# Side-chain chemistry of a minibinder for cytochrome P460

The binding site on cytochrome P460 from Chryseolinea poses a problem of mixed chemistry. Aromatic and aliphatic side chains from strands and helices lie among polar and charged groups, so a binder must cover nonpolar surface without stranding hydrogen-bonding partners. All structures and shifts in binding described here come from computation, and none has been checked by experiment.

Target sequence: MKGYYIISLAIVAFISATSFTFNEPTGNTIPYPEGYRRWTHIKTGIVGPEHPNVKYRGFNHVYANDKAFQGFESGTFPEGSIIVFDVIEASTSNNYTAEGKRDHMDVMVKDAVKFAATGGWGYAQFEGNGDPRALTDETVTKCYQCHLKQSDHVFSEFRK

Starting binder sequence: QKYKQFFSDEQLDEMYQEMMEMQKEYEENPENMPPDEAAEAAEMLDVMEMIYFMMLAINPDYDQ

The predicted pose of the binder on its target:
Amino acid sequence: MKGYYIISLAIVAFISATSFTFNEPTGNTIPYPEGYRRWTHIKTGIVGPEHPNVKYRGFNHVYANDKAFQGFESGTFPEGSIIVFDVIEASTSNNYTAEGKRDHMDVMVKDAVKFAATGGWGYAQFEGNGDPRALTDETVTKCYQCHLKQSDHVFSEFRK
Amino acid sequence: QKYKQFFSDEQLDEMYQEMMEMQKEYEENPENMPPDEAAEAAEMLDVMEMIYFMMLAINPDYDQ
């Protein structure tokens, strides 16, 4: 018997049930962050080769425009903060790991009014060549709100 | 320590766990999904990963 299934099954069912017709807005309203490679580099991470989603394996470089950099310094991101997550293939030869092609780029933009449903941050994705990827605000909101509702608190402190 | 408004480590761990379960179901049960639903599930997974990795990357740490 069951009747108490897990959220992962509910998420799959919701995807099927809520995906009918699309005239939905996309993340295309966030423009390509021209010149982002001249912004402040915040950090670099590596997602290892055993991560199942191959699209995230490799280097990820985080860049912040001036406003986002103020946010990293102060702990509060002002309106117009832009953060870029630049995902780039990594390959190793002779103990040297080098960048390959850009796989894609993820972008966050702070606008507390426009993106209230996702914590004041809007999201966009761009292909390695810079073309915008279709991304529905509905899908982003569902992912964000599901995790927020499930976890339930800690909005006042991270890791205190 | 004064950095708030983002997901906790526990929330990030839960997001990662759900990503891995969704990936596993997507890979192990392809015949249980019509092709249009499979494409939507793949989009949902990509969005979950985007949110997770961006939040992880900007989350300040105390040195764990």

The 64-residue binder lays its second helix across the target's strands and the helix bearing C143, while its first helix and N-terminal loop touch the periphery. Mutations always refer to the binder. Each variant is built on and compared with the baseline, the best design so far, which is initially the starting sequence.

## 1. E49→F + I58→M

Predicted affinity is essentially unchanged, and the baseline stays. Binder F49 gives up the glutamate's hydrogen bond to target H51 but packs against that histidine, keeping its contacts with target N53 and Y56. Binder position 58 moves from target F72 and I83 to F77, M108 and W121 as the pose shifts. The new packing may compensate for what is lost.

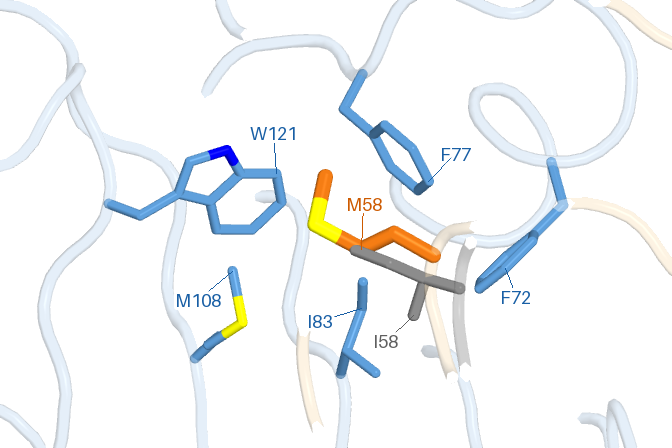
I58→M near target F72, F77, I83, M108 and W121, with the old side chain gray, the new one orange and target residues blue. In every panel, a dashed line is a polar contact in that particular model; the text goes by what most predictions agree on, which may be fewer bonds.

## 2. K4→R + E25→Q

The predicted effect is neutral, so neither mutation is kept. Arginine preserves the positive charge in the binder's N-terminal loop and, like lysine, only grazes the target near F158. Position 25, in the first helix, makes no lasting contact in either form.

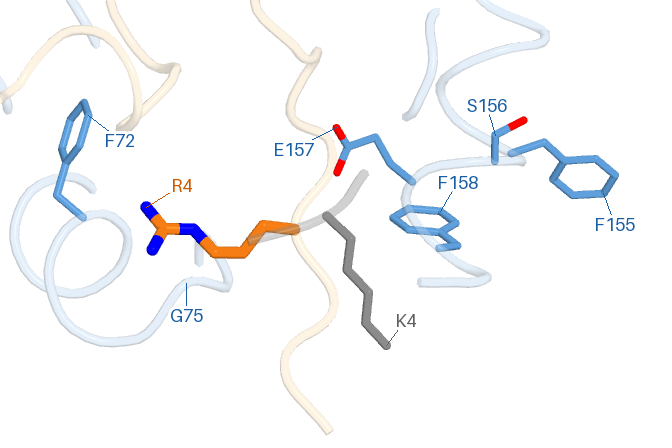
K4→R near target G75, F155 and F158.

## 3. A41→G + F53→L

This variant has lower predicted affinity and is set aside. No reliable pose emerges, so only the original contacts offer clues. Binder F53 sits against target V47, H51, Y56 and F85, a surface that the smaller leucine may cover poorly. Binder A41 has no stable contact, but glycine there could loosen the second helix.

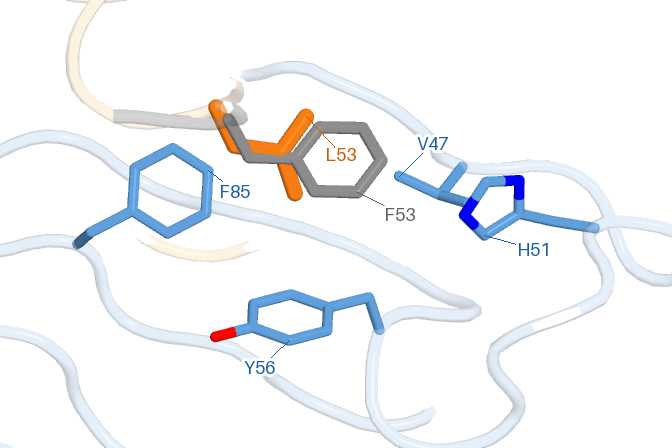
F53→L among target V47, H51, Y56 and F85.

## 4. M15→H + N59→V

The predicted effect is negative, and the baseline holds. Binder H15 still packs against target H147 and adds a hydrogen bond, while the backbone of binder V59 bonds to target K43. Elsewhere, binder F6, F53 and M55 lose packing with target F77, H51 and M108, respectively. Those losses may outweigh the added bonds.

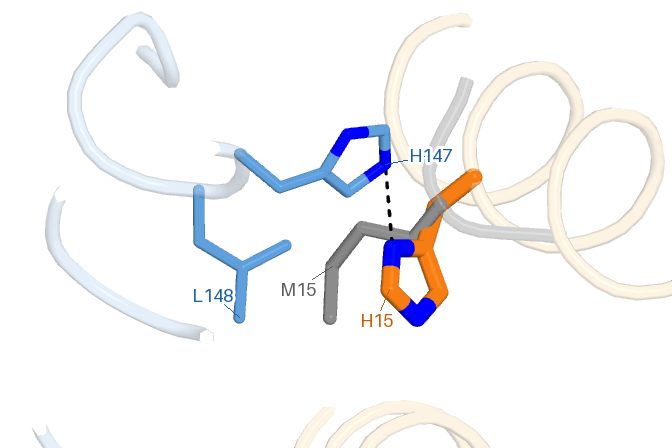
M15→H beside target H147 and L148.

## 5. Q11→E + P30→V

Predicted affinity is higher, and this variant becomes the baseline. Binder Q11 only brushes target S151 and F155, and neither new residue makes a persistent contact. The pose shifts, and binder Y3 leaves target G75. The contacts do not explain the gain, although replacing a proline in the first helix could change how the binder presents its surface.

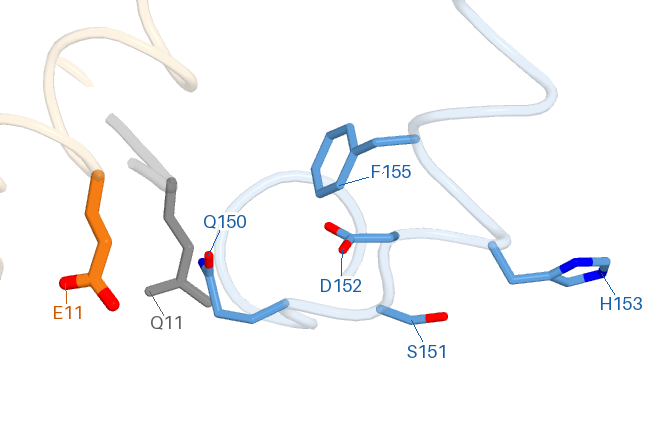
Q11→E near target Q150, S151 and F155.

## 6. E18→L + E49→L

The pair lowers predicted affinity and is dropped. In the baseline, binder E18 forms a salt bridge with target R159, and binder E49 hydrogen-bonds to target H51 and N53. Leucine can do neither: L18 rests on target Q150, and L49 keeps only packing with target N53 and Y56. Lost polar contacts are a plausible cost, though phenylalanine at 49 is tolerated in variant 1, perhaps because it packs on target H51 instead.

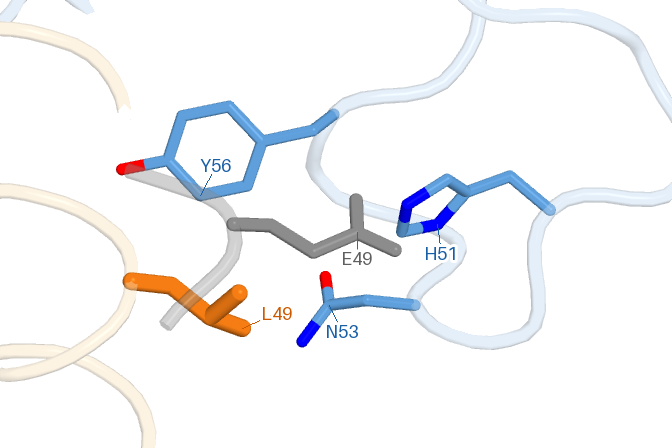
E49→L beside target H51, N53 and Y56.

## 7. M15→R + M54→Q

Here the predicted effect is negative, leaving the baseline in place. Binder M54 lies on target I83, F85, D106, V107, M108 and Y123, whereas glutamine reaches only M108 in a shifted pose. A polar amide probably suits this largely nonpolar strand surface poorly. Binder R15 also loses most of the methionine's contact with target H147, so either mutation could contribute.

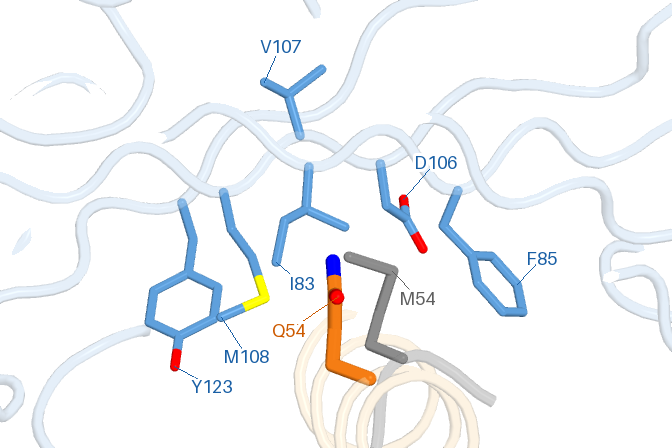
M54→Q over target I83, F85, D106, V107, M108 and Y123.

## 8. E43→D + Y52→E

Predicted affinity is much lower, and the variant is discarded. It yields no dependable pose. In the baseline, binder E43 packs on target T139 and binder Y52 just skims target H147, modest contacts that do not account for so large a drop. Aspartate favors helices less than glutamate, and removing the tyrosine ring may disturb the binder's own packing.

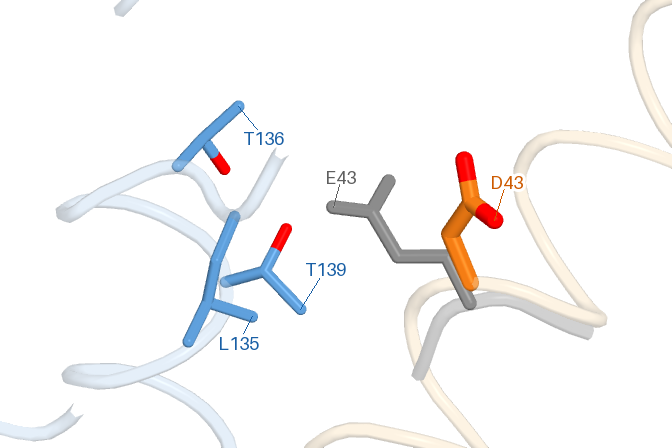
E43→D laid onto the baseline pose, near target L135, T136 and T139.

## 9. M20→K + I51→A

These mutations have a negative predicted effect and are not retained. Binder I51 fills the space against target Y123, C143, Y144 and H147, none of which alanine steadily reaches, so a gap probably opens. In the first helix, binder K20 keeps target P52 but loses target H51. The pose also moves.

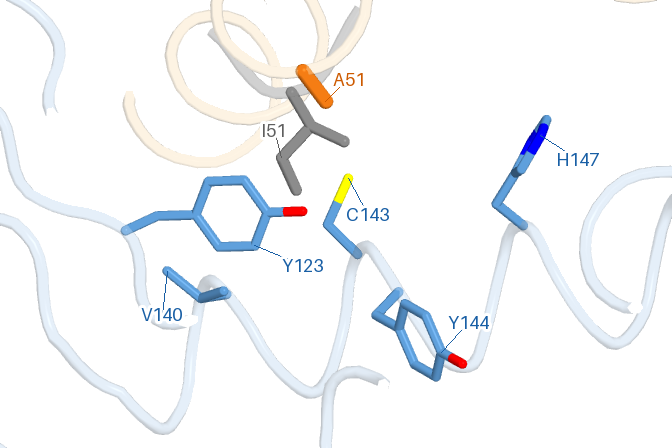
I51→A facing target Y123, V140, C143, Y144 and H147.

## 10. E40→G + F53→Y

Predicted affinity stays about level, as does the choice of baseline. Binder Y53 retains packing on target V47, Y56 and F85, though not H51, and glycine removes only a glancing contact with target K142. Binder M50 and M54 lose some packing. Together with variant 3, this suggests that an aromatic ring suits position 53, although the accompanying glycine mutations differ.

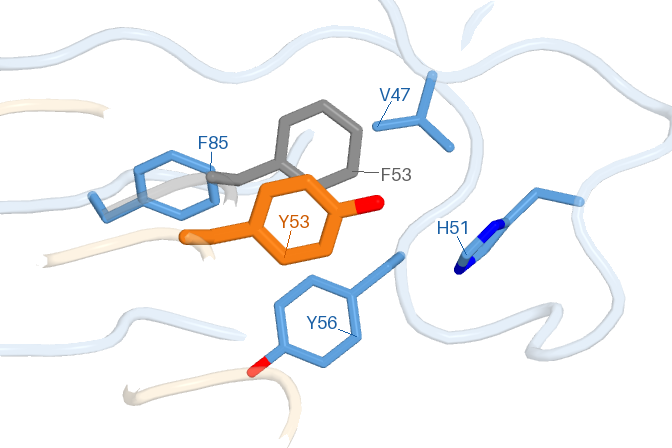
F53→Y among target V47, H51, Y56 and F85.

## 11. M44→F + M54→Y

The result is lower predicted affinity, so the baseline stands. Binder Y54 keeps most of the methionine's partners and hydrogen-bonds to the backbone of target I83, but loses target Y123. Binder F44 stays on target C143 while exchanging K142 for F14. The pose shifts, possibly because rigid rings fit less readily than flexible methionines.

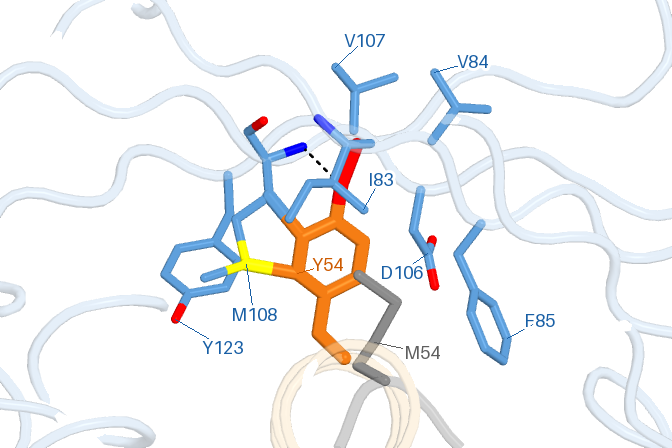
M54→Y near target I83, F85, M108 and Y123.

## 12. F7→T + Y16→N

The predicted effect is negative, and both mutations are left behind. Binder F7 packs on target L148, while binder Y16 both packs against and hydrogen-bonds to target H51. Neither smaller replacement holds a contact. In the altered pose, binder M20 and F53 also leave target H51, suggesting a weaker grip on that loop.

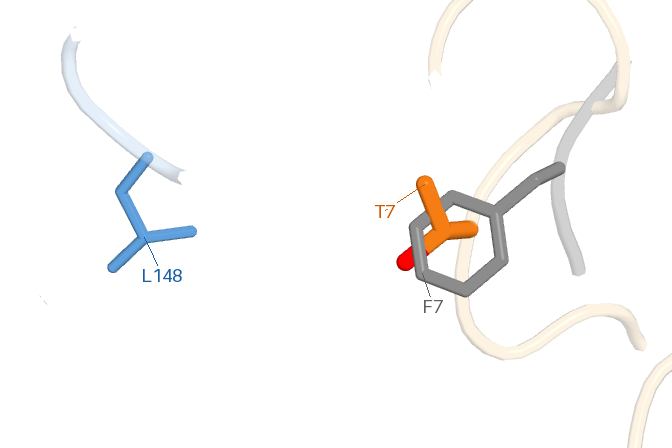
F7→T near target L148.

## 13. Y16→Q + M48→V

Predicted affinity falls, and the baseline is retained. Binder Q16 scarcely reaches target H51, again suggesting that an amide cannot replace the tyrosine ring. Binder V48 keeps target C143 and H147 but loses C146 and a backbone hydrogen bond involving H147. Valine is shorter and less suited to a helix than methionine, which may add to the cost as the pose shifts.

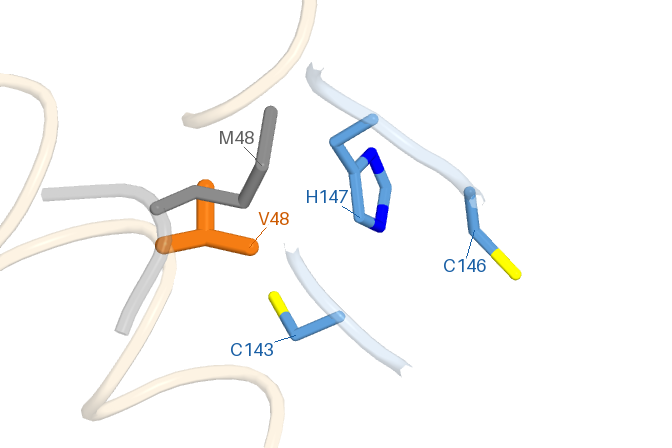
M48→V beside target C143, C146 and H147.

## 14. E11→L + D36→N

There is no appreciable predicted effect, and the variant is not adopted. Binder L11 gains packing on target V154 in a shifted pose, while position 36 remains out of steady contact. Since leucine serves about as well as glutamate here, the gain in variant 5 probably does not depend on a negative charge at 11.

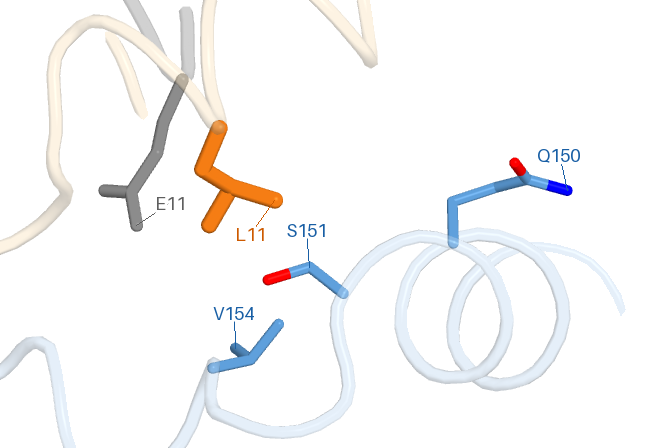
E11→L near target Q150, S151 and V154.

## 15. F7→Y + E49→K

This combination gives lower predicted affinity and is not carried forward. Binder Y7 moves from target L148 to V154, packing there and bonding to its backbone. Binder K49 still packs on target N53 and Y56 but loses the hydrogen bonds to H51 and N53. The pose shifts, and binder Y16 loses its own bond to target H51. As with leucine at 49, disengagement from that histidine may contribute.

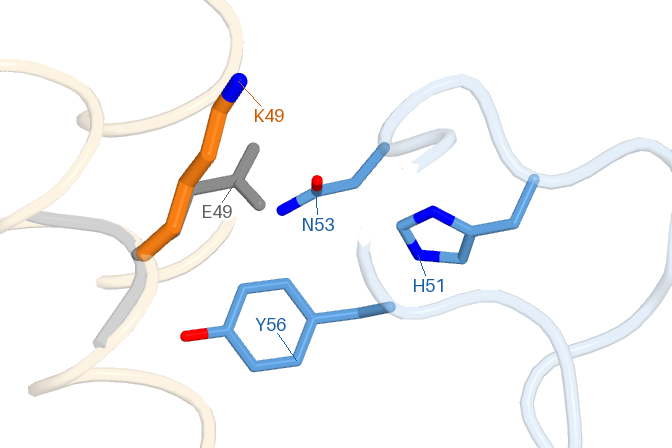
E49→K beside target H51, N53 and Y56.

## 16. Q23→Y + D46→N

The predicted effect is positive, making this the new baseline. Binder Y23 keeps the contact with target P52 and adds packing and a hydrogen bond with target N53. Binder N46 trades a salt bridge with target K55 for a hydrogen bond to target Q125. Some contacts disappear elsewhere, including the backbone bond between binder M50 and target Y56. Fuller coverage of the loop may outweigh these losses, but neither mutation is tested alone.

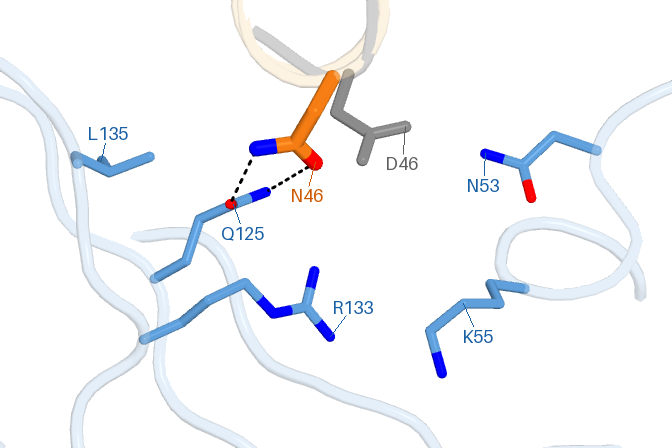
D46→N near target K55, Q125 and R133.

## 17. V47→D + M54→F

Predicted affinity is lower, so the baseline is unchanged. Binder D47 loses target C143 and places a charge against target T139 and V140, where burying it is probably costly. As the pose shifts, binder F54 leaves target I83, F85, D106 and V107 and lies on M108, W121 and Y123. Like glutamine and tyrosine, phenylalanine fails to reproduce all of the methionine's packing.

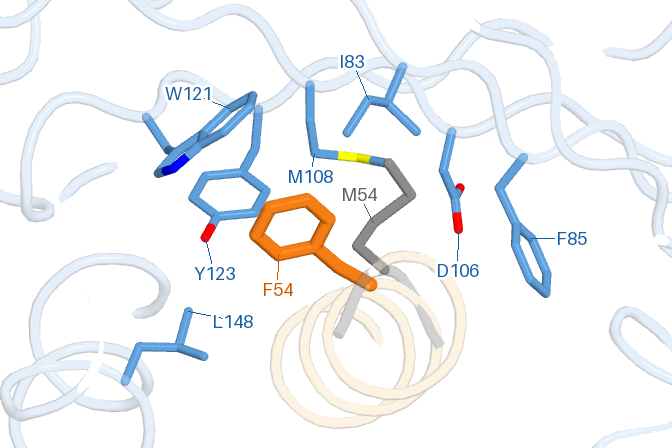
M54→F near target I83, F85, M108, W121 and Y123.

## 18. I51→M + P60→G

Predicted affinity rises, and the variant replaces the baseline. Binder M51 preserves packing on target Y123, C143 and Y144 and extends to V140, while binder G60, in the C-terminal loop, only brushes target K43. Binder M44 regains target C143, though binder M54 loses target I83 and Y123. The longer side chain at 51 may fill its space better, and glycine may let the loop adjust; their contributions cannot be separated.

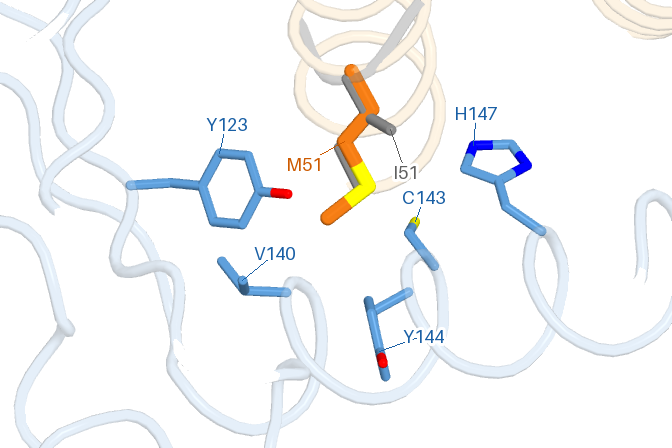
I51→M among target Y123, V140, C143, Y144 and H147.

## The resulting design

The best design overall is variant 18, which carries Q11→E + Q23→Y + P30→V + D46→N + I51→M + P60→G. Its predicted affinity is much higher than that of the starting binder, and its interface is modelled with confidence.

Final binder sequence: QKYKQFFSDEELDEMYQEMMEMYKEYEENVENMPPDEAAEAAEMLNVMEMMYFMMLAINGDYDQ

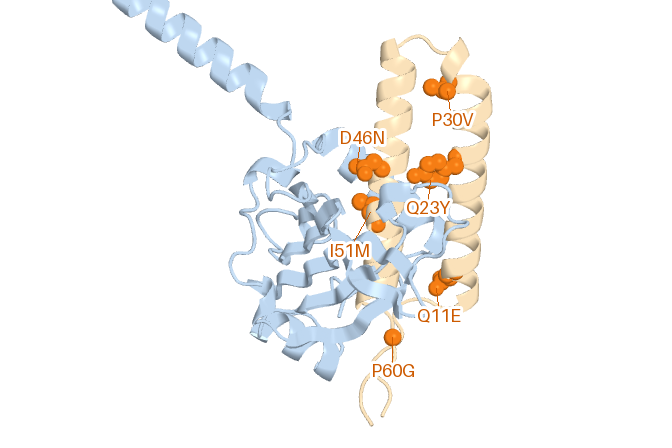
The whole final complex, with the target pale blue, the binder pale orange and side chains that differ from the start as orange spheres.

## What the target wants from a binder

The predictions favor a nonpolar face on the binder's second helix. Binder M44, V47, M48 and M51 cover the target helix from T139 to H147, while binder M50 and M54 lie on the strands around target D106. Flexible methionine is preferred at 51 and 54. Position 53 appears to need phenylalanine or tyrosine against target V47, Y56 and F85.

At the edges, the predictions favor tyrosines at binder positions 16 and 23 and glutamate at 49, which combine packing with hydrogen bonds to target H51 or N53. Binder E43 bonds to target T136, binder N46 to target Q125 and R133, and the binder backbone at 56, 57 and 59 to target K43. Binder F7 and M15 supply peripheral packing that no tested replacement improves.

Changes to avoid include shrinking binder positions 16, 48, 51 or 53, placing a charge at 47, using an amide or ring at 54, and putting leucine or lysine at 49. The E43→D + Y52→E pair is especially unfavorable in the predictions. Because every variant carries two mutations, these preferences for individual positions remain inferences.